# Designing a nanobody against a phage coil containing protein

A helical methionine stands out at this site, its greasy side chain met by both the loops and the framework of the binder, a 124-residue nanobody. The target is a coil containing protein from unclassified Caudoviricetes. Every structure and binding effect described here is computed rather than measured.

Target sequence: MSNITIKEEFLAGTSFKAAITEARDLSRRMSVAYVEFQFNGVTCNIGQDADLFLAEEDYRDGATRITYA

Starting nanobody: QVQLVESGGGLVQAGGSLRLSCAASGRTFSIFIMGWFRQAPGKEREFVAAIIVSSGSRYYADSVKGRFTISRDNAKNTVYLQMNSLKPEDTAVYYCAAIERPSPSSSSTSDMYWGQGTQVTVSS

The predicted pose of the binder on its target:
Amino acid sequence: MSNITIKEEFLAGTSFKAAITEARDLSRRMSVAYVEFQFNGVTCNIGQDADLFLAEEDYRDGATRITYA
Amino acid sequence: QVQLVESGGGLVQAGGSLRLSCAASGRTFSIFIMGWFRQAPGKEREFVAAIIVSSGSRYYADSVKGRFTISRDNAKNTVYLQMNSLKPEDTAVYYCAAIERPSPSSSSTSDMYWGQGTQVTVSS
């Protein structure tokens, strides 16, 4: 596994759940540590084994940064 | 469908250079994240470099930073990997890969597409 973080942008209209799901899939497919993206001002770093349920909870709770490996 | 055609592999002495090419067809080039992976005998396939075609953002594995450069030619729908200061440890089959950029829908239909692979052999 590379310690690389790839910065991505999702198209307008993408749901948070779709964004973190695709980010985890992309990190797995590319064998990189994280996919980083901005979602409504929230900085997200999502890795290959990220717990998407916890990420959604953090977003709902108003977190400004969400990081799961 | 999407086709990736690689070229440019070969045998080279340590310290030498090679340039790999990967021509993509079947979809609009700008939707891809394009990359290079390599696999040496008995090892897992590993990330080498990637470029987000739309933005030009580039990423490299630590083992190749400063020696390899990924680039693109949008007019030819082609990505390149310039490999300089080659080492015997760089010996591998190099694969071009393409991933469609994430879409707004929850369920992605995008796949990861692979080229046929091209052998790079670096002798001492």
């Amino acid at each position: 596994m590379s310690n690389i973080t790839i910065k991505e942008e999702f198209l307008a209209g993408t749901s948070f759940k779709a964004a973190i799901t695709e980010a985890r899939d992309l990190s797995r497919r590319m064998s990189v540590a994280y996919v980083e993206f901005q979602f409504n001002g929230v900085t997200c770093n999502i890795g290959q084994d990220a717990d998407l349920f916890l990420a959604e909870e953090d977003y709902r709770d108003g977190a400004t940064r969400i990081t799961y490996a | 469908q999407v086709q990736l055609v690689e070229s440019g592999g070969g045998l080279v002495q340590a310290g030498g250079s090679l340039r790999l090419s990967c021509a993509a067809s079947g979809r609009t080039f700008s939707i891809f994240i394009m990359g290079w992976f390599r696999q040496a005998p008995g090892k897992e396939r590993e990330f080498v470099a990637a470029i987000i075609v739309s933005s030009g953002s580039r990423y490299y594995a630590d083992s190749v930073k400063g020696r390899f450069t990924i680039s693109r030619d949008n007019a030819k729908n082609t990505v390149y990997l310039q490999m300089n200061s080659l080492k015997p440890e760089d010996t591998a089959v190099y694969y071009c890969a393409a991933i469609e950029r994430p879409s707004p829908s929850s369920s992605s239909t995008s796949d990861m597409y692979w080229g046929q692979g091209t052998q790079v052999t670096v002798s001492s």

Numbering runs sequentially along each chain, not by an antibody scheme. The site combines a target strand (T5 to E8) with a helical surface bearing E22, D25, L26, R29 and that methionine, M30. All mutations are in the binder's recognition loops, CDR1 to CDR3. Each trial starts from the parent sequence, the best design so far.

Trial 1. A50S+P102D changes a CDR2 alanine that grazes target M30 and a CDR3 proline resting against target F10 and E22. The predicted interface is far worse than that of the parent sequence. No reliable pose emerges. An aspartate may be repelled by E22, but the two mutations cannot be separated.

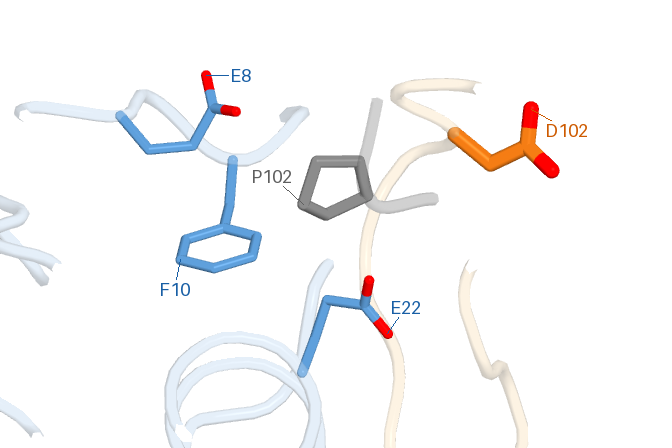
P102D overlaid on the parent's pose near target E8, F10 and E22, with the old side chain gray, the new one orange and target residues blue. Only one of the repeated predictions is pictured each time, with dashes for its possible hydrogen bonds; the discussion ignores those that don't recur across predictions.

Trial 2. S105Y+M112Q alters CDR3, where S105 has no stable contact and M112 lies against target R29. The predicted binding outcome, compared with the parent sequence, is a large loss. The variant cannot be placed confidently. Glutamine may suit the arginine's hydrocarbon stem less well, or tyrosine may crowd the loop.

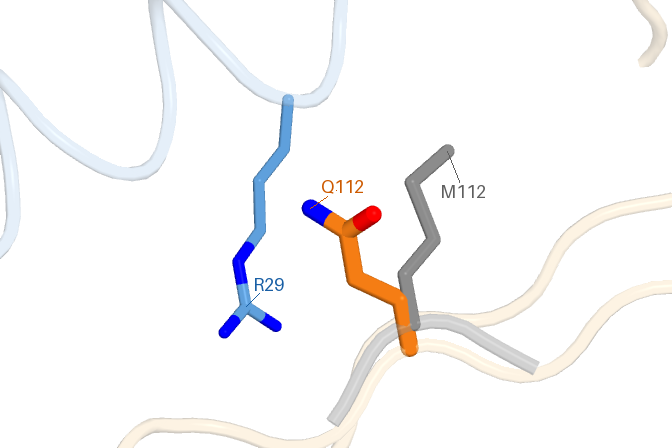
M112Q beside target R29, overlaid on the parent's pose.

Trial 3. R101N+S103H replaces a CDR3 arginine that forms a salt bridge with target E8 and a hydrogen bond to the target's E9 backbone, plus a serine with no steady partner. The computed consequence for complex formation is a large loss. The pose is uncertain, though removing positive charge beside an acidic patch is a plausible cause.

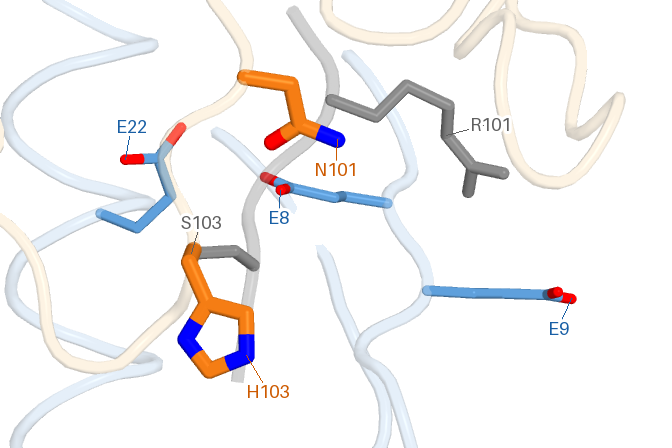
R101N+S103H with target E8, E9 and E22.

Trial 4. I52E changes a CDR2 residue that brushes target I6, K7 and E8. The modelled interface is far worse than the parent's, and no dependable pose results. Even a light contact can constrain chemistry: glutamate may be repelled by E8 or be costly to shield from water.

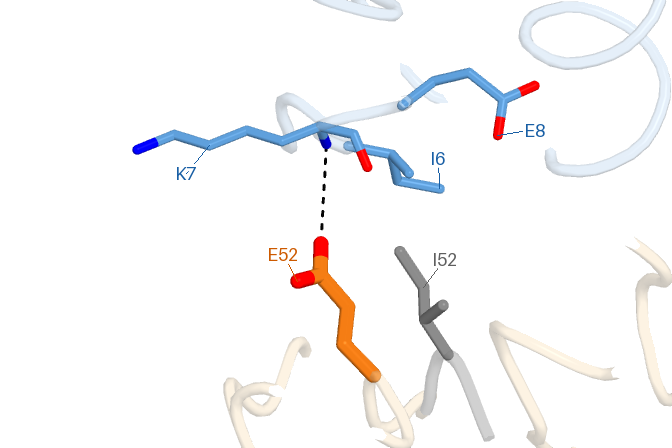
I52E with target I6, K7 and E8.

Trial 5. Y59W+I99M involves both parts of the site. Y59 in CDR2 rests on target I4 and I6 and hydrogen-bonds to the K7 backbone, while I99 in CDR3 meets target L26, R29 and M30. Against the parent sequence, predicted binding shows a loss. The new contacts are unresolved. Tryptophan lacks tyrosine's hydroxyl and methionine is more flexible than isoleucine, so either could contribute.

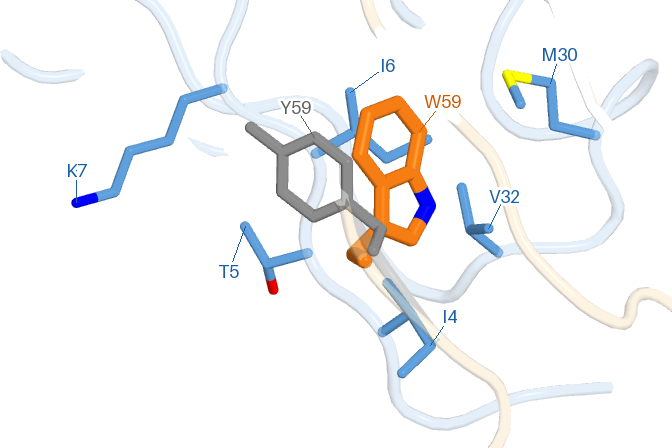
Y59W overlaid on the parent's pose, with target I4 to K7, M30 and V32.

Trial 6. Y59R+I99L replaces the same tyrosine on the target's strand and isoleucine on its helical surface. The expected effect on complex formation is a large loss, with no trustworthy pose. Arginine probably sits poorly beside target I4 and I6, although leucine's different branching may also count.

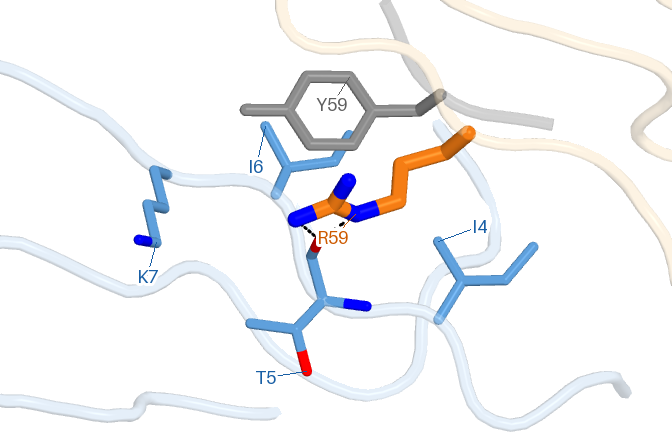
Y59R with target I4, T5, I6 and K7.

Trial 7. I52K+R101S changes the isoleucine skimming the target's strand and the arginine paired with target E8. The predicted interface is worse than that of the parent sequence. The geometry is unsettled, but a positive charge at binder position 52 apparently does not substitute for one at 101.

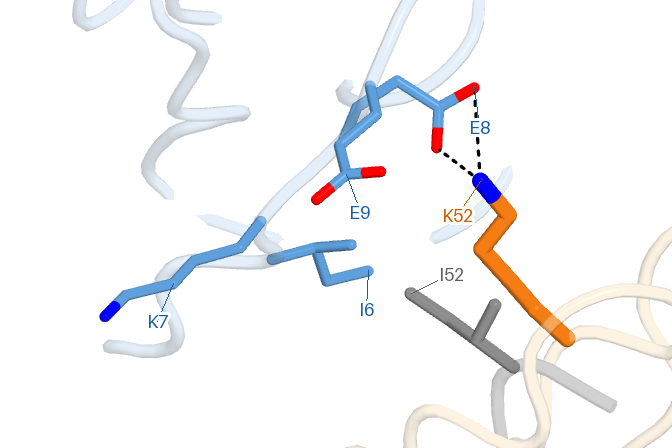
I52K with target I6, K7, E8 and E9.

Trial 8. T109I+S110G alters neighbours in CDR3: T109 has no lasting contact, and S110 makes a backbone hydrogen bond with target R29. The predicted binding outcome is a gain, and both mutations enter the parent sequence. I109 now leans on target D25, G110 only grazes R29, and binder I33 and I99 lose their packing against target M30. Added hydrophobic surface or a freer backbone could be responsible.

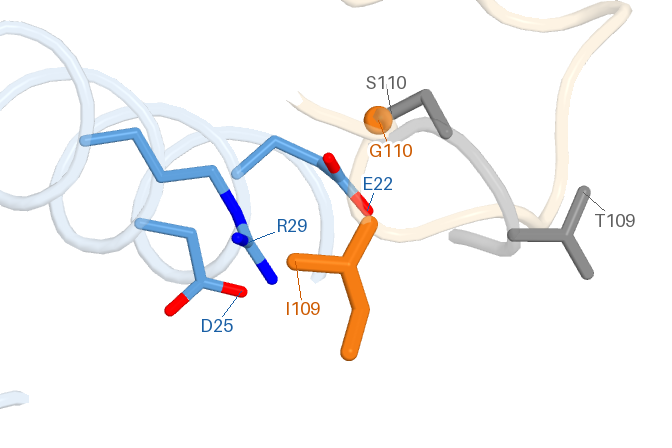
T109I+S110G with target E22, D25 and R29, the parent overlaid on the variant's pose.

Trial 9. I52M+R101K replaces the isoleucine lightly touching target I6 and K7 and the arginine bridging to target E8. The computed consequence for complex formation is a gain, so both are carried forward. M52 remains peripheral, while K101 pairs with both target E8 and E22, which may explain the benefit, though neither mutation is tested alone. Binder F32 gains target L26, and binder I33 and I99 regain M30. Meanwhile I99 gives up target L26 and R29, and binder P102 leaves target F10.

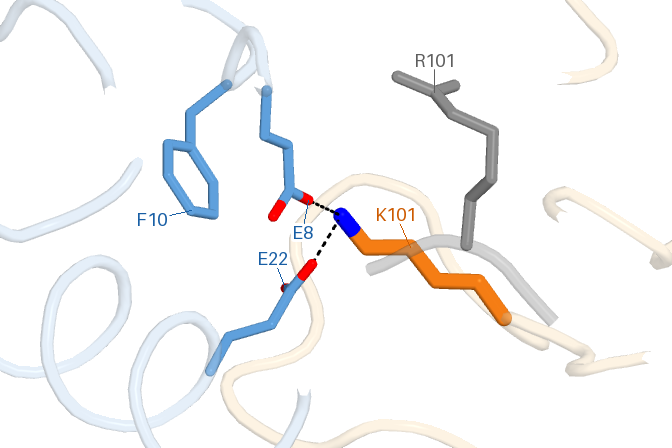
R101K with target E8, F10 and E22, the parent overlaid on the variant's pose.

Trial 10. I33F enlarges a CDR1 residue nestled against target L26 and M30. The modelled interface is worse than that of the parent sequence. F33 keeps L26 but trades M30 for target I6, and binder M52 settles against target E8 as K101 loses its salt bridge there. The ring seems to disturb a useful arrangement nearby.

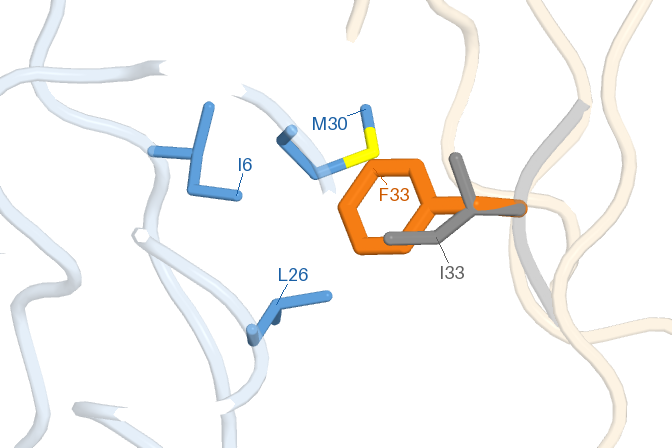
I33F with target I6, L26 and M30.

Trial 11. I99L+S107D changes CDR3 residues that contact target M30 and A18, respectively. Relative to the parent sequence, the expected binding outcome is a loss. L99 still meets M30, but D107 has no stable partner and binder K101 loses both salt bridges. An added negative charge near the acidic patch may displace the loop, though I99L could share the blame.

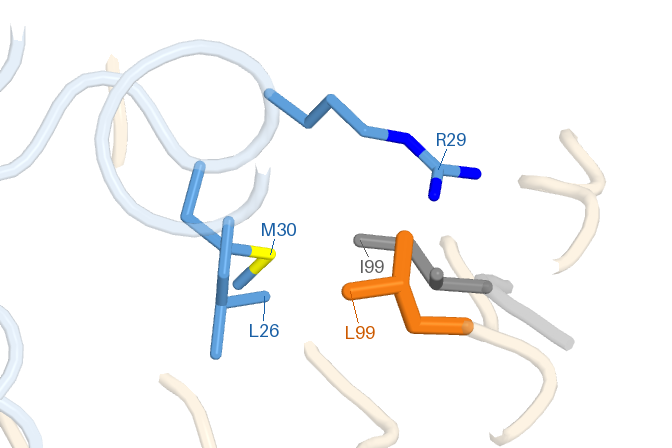
I99L with target L26, R29 and M30.

Trial 12. I109L moves a branch point in a CDR3 side chain that by now lies against target E22, D25, L26 and R29. The predicted effect on complex formation is a large gain, and L109 joins the parent sequence. Leucine touches the same residues, while binder I99 recovers target R29 and binder I33 loses target L26. These contacts do not explain so large a change; perhaps leucine fits the helical surface more snugly.

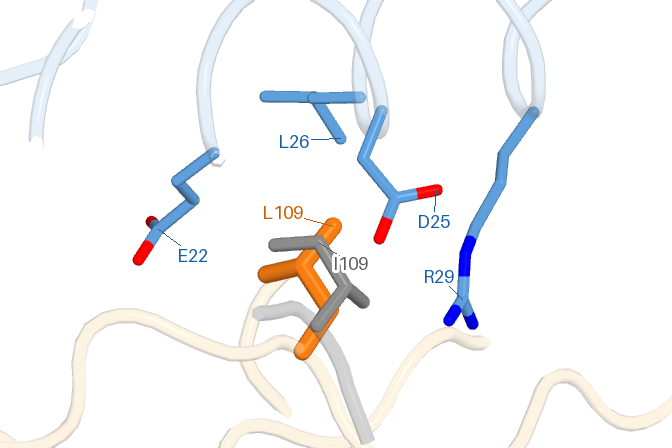
I109L with target E22, D25, L26 and R29.

Trial 13. F32W+G110P changes a CDR1 ring resting on target E8 and L26, and the CDR3 glycine that now makes a backbone hydrogen bond with target R29. The computed interface is far worse than the parent's, with no reliable placement. Tryptophan may be too bulky, or proline may forbid the backbone shape that bond needs.

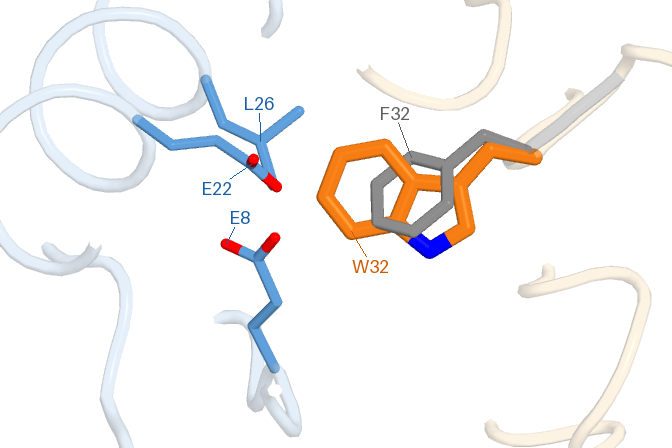
F32W overlaid on the parent's pose, with target E8, E22 and L26.

Trial 14. L109G removes the side chain lying across target E22, D25, L26 and R29. The predicted binding outcome, set against the parent sequence, is a large loss. G109 only skims E22, D25 and R29, while binder K101 loses E22 and binder S107 leaves target A18. New contacts from binder I33 and I99 to L26, and from P102 to E22, do not compensate. Leucine probably anchors the surrounding loop.

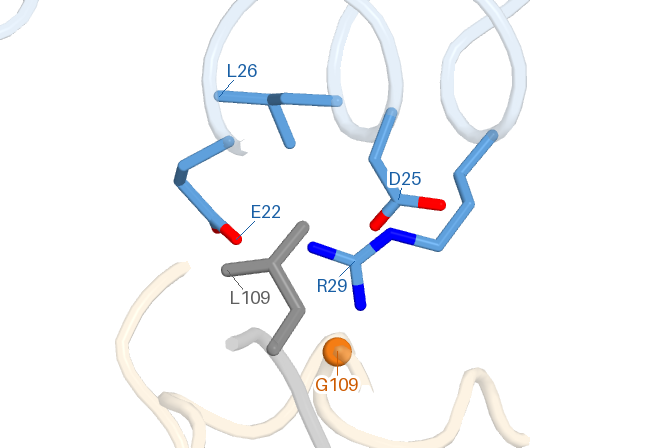
L109G with target E22, D25, L26 and R29.

Trial 15. F32H+Y59F alters two rings: F32 meets target E8 and L26, while Y59 lies on target T5 and I6 and bonds to the K7 backbone. The modelled consequence for complex formation is a large loss. No clear pose is available. Phenylalanine lacks the hydroxyl that probably makes that bond, and histidine offers L26 a more polar partner, so either may matter.

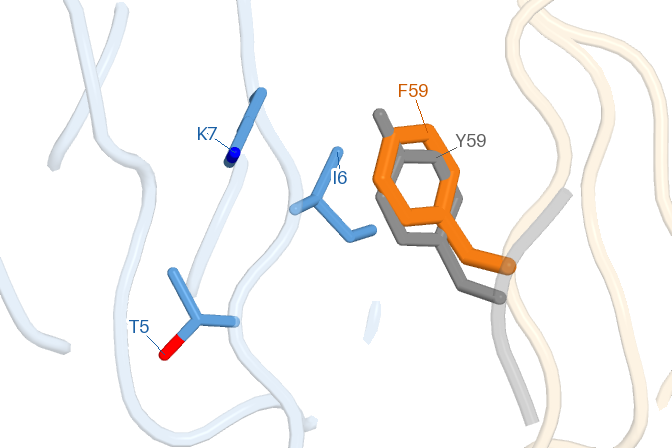
Y59F with target T5, I6 and K7.

Trial 16. S105G+L109G changes a CDR3 serine now brushing target L11 and the leucine spanning target E22, D25, L26 and R29. The predicted interface is far worse than that of the parent sequence. G105 has no steady contact, and G109 scarcely reaches D25 and R29. Binder Y59 leaves target T5, and binder K101 loses its E8 bridge and E22 packing, despite the same added contacts as in trial 14. Since L109G alone is so costly, the role of S105G remains unclear.

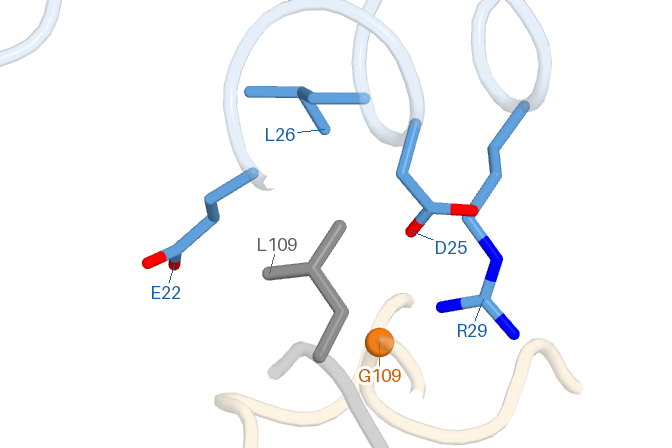
L109G in the double mutant, with target E22, D25, L26 and R29.

The best design overall comes from trial 12 and carries I52M+R101K+T109L+S110G. It is predicted to bind far better than the starting nanobody, with a confidently modelled interface.

Final sequence: QVQLVESGGGLVQAGGSLRLSCAASGRTFSIFIMGWFRQAPGKEREFVAAIMVSSGSRYYADSVKGRFTISRDNAKNTVYLQMNSLKPEDTAVYYCAAIEKPSPSSSSLGDMYWGQGTQVTVSS

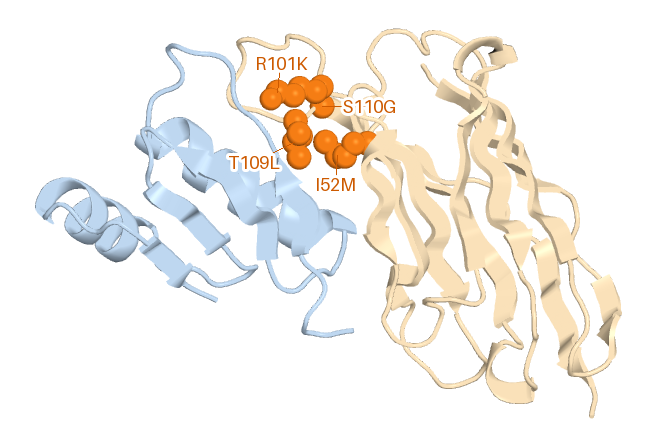
The final complex, with the target pale blue, the binder pale orange and side chains that differ from the start as orange spheres.

The predictions favor a binder that covers the target's helical surface with nonpolar side chains and meets its acidic patch with positive charge. The clearest preference is leucine at binder position 109, lying across target E22, D25, L26 and R29; even charged residues offer hydrocarbon stems to pack against. Lysine at 101, introduced alongside M52, reaches target E8 and E22. Binder I33, I99 and framework F37 and F47 surround target M30, while binder F32 covers L26. The binder's M112 and G110 backbone engage target R29, and its Y59 holds the strand through packing and a hydrogen bond.

The predictions disfavor glycine at binder position 109, glutamate at 52 and phenylalanine at 33. More tentatively, because these mutations come only in pairs, they argue against neutralizing 101, adding acids at 102 or 107, placing proline at 110, or replacing F32, Y59, I99 or M112.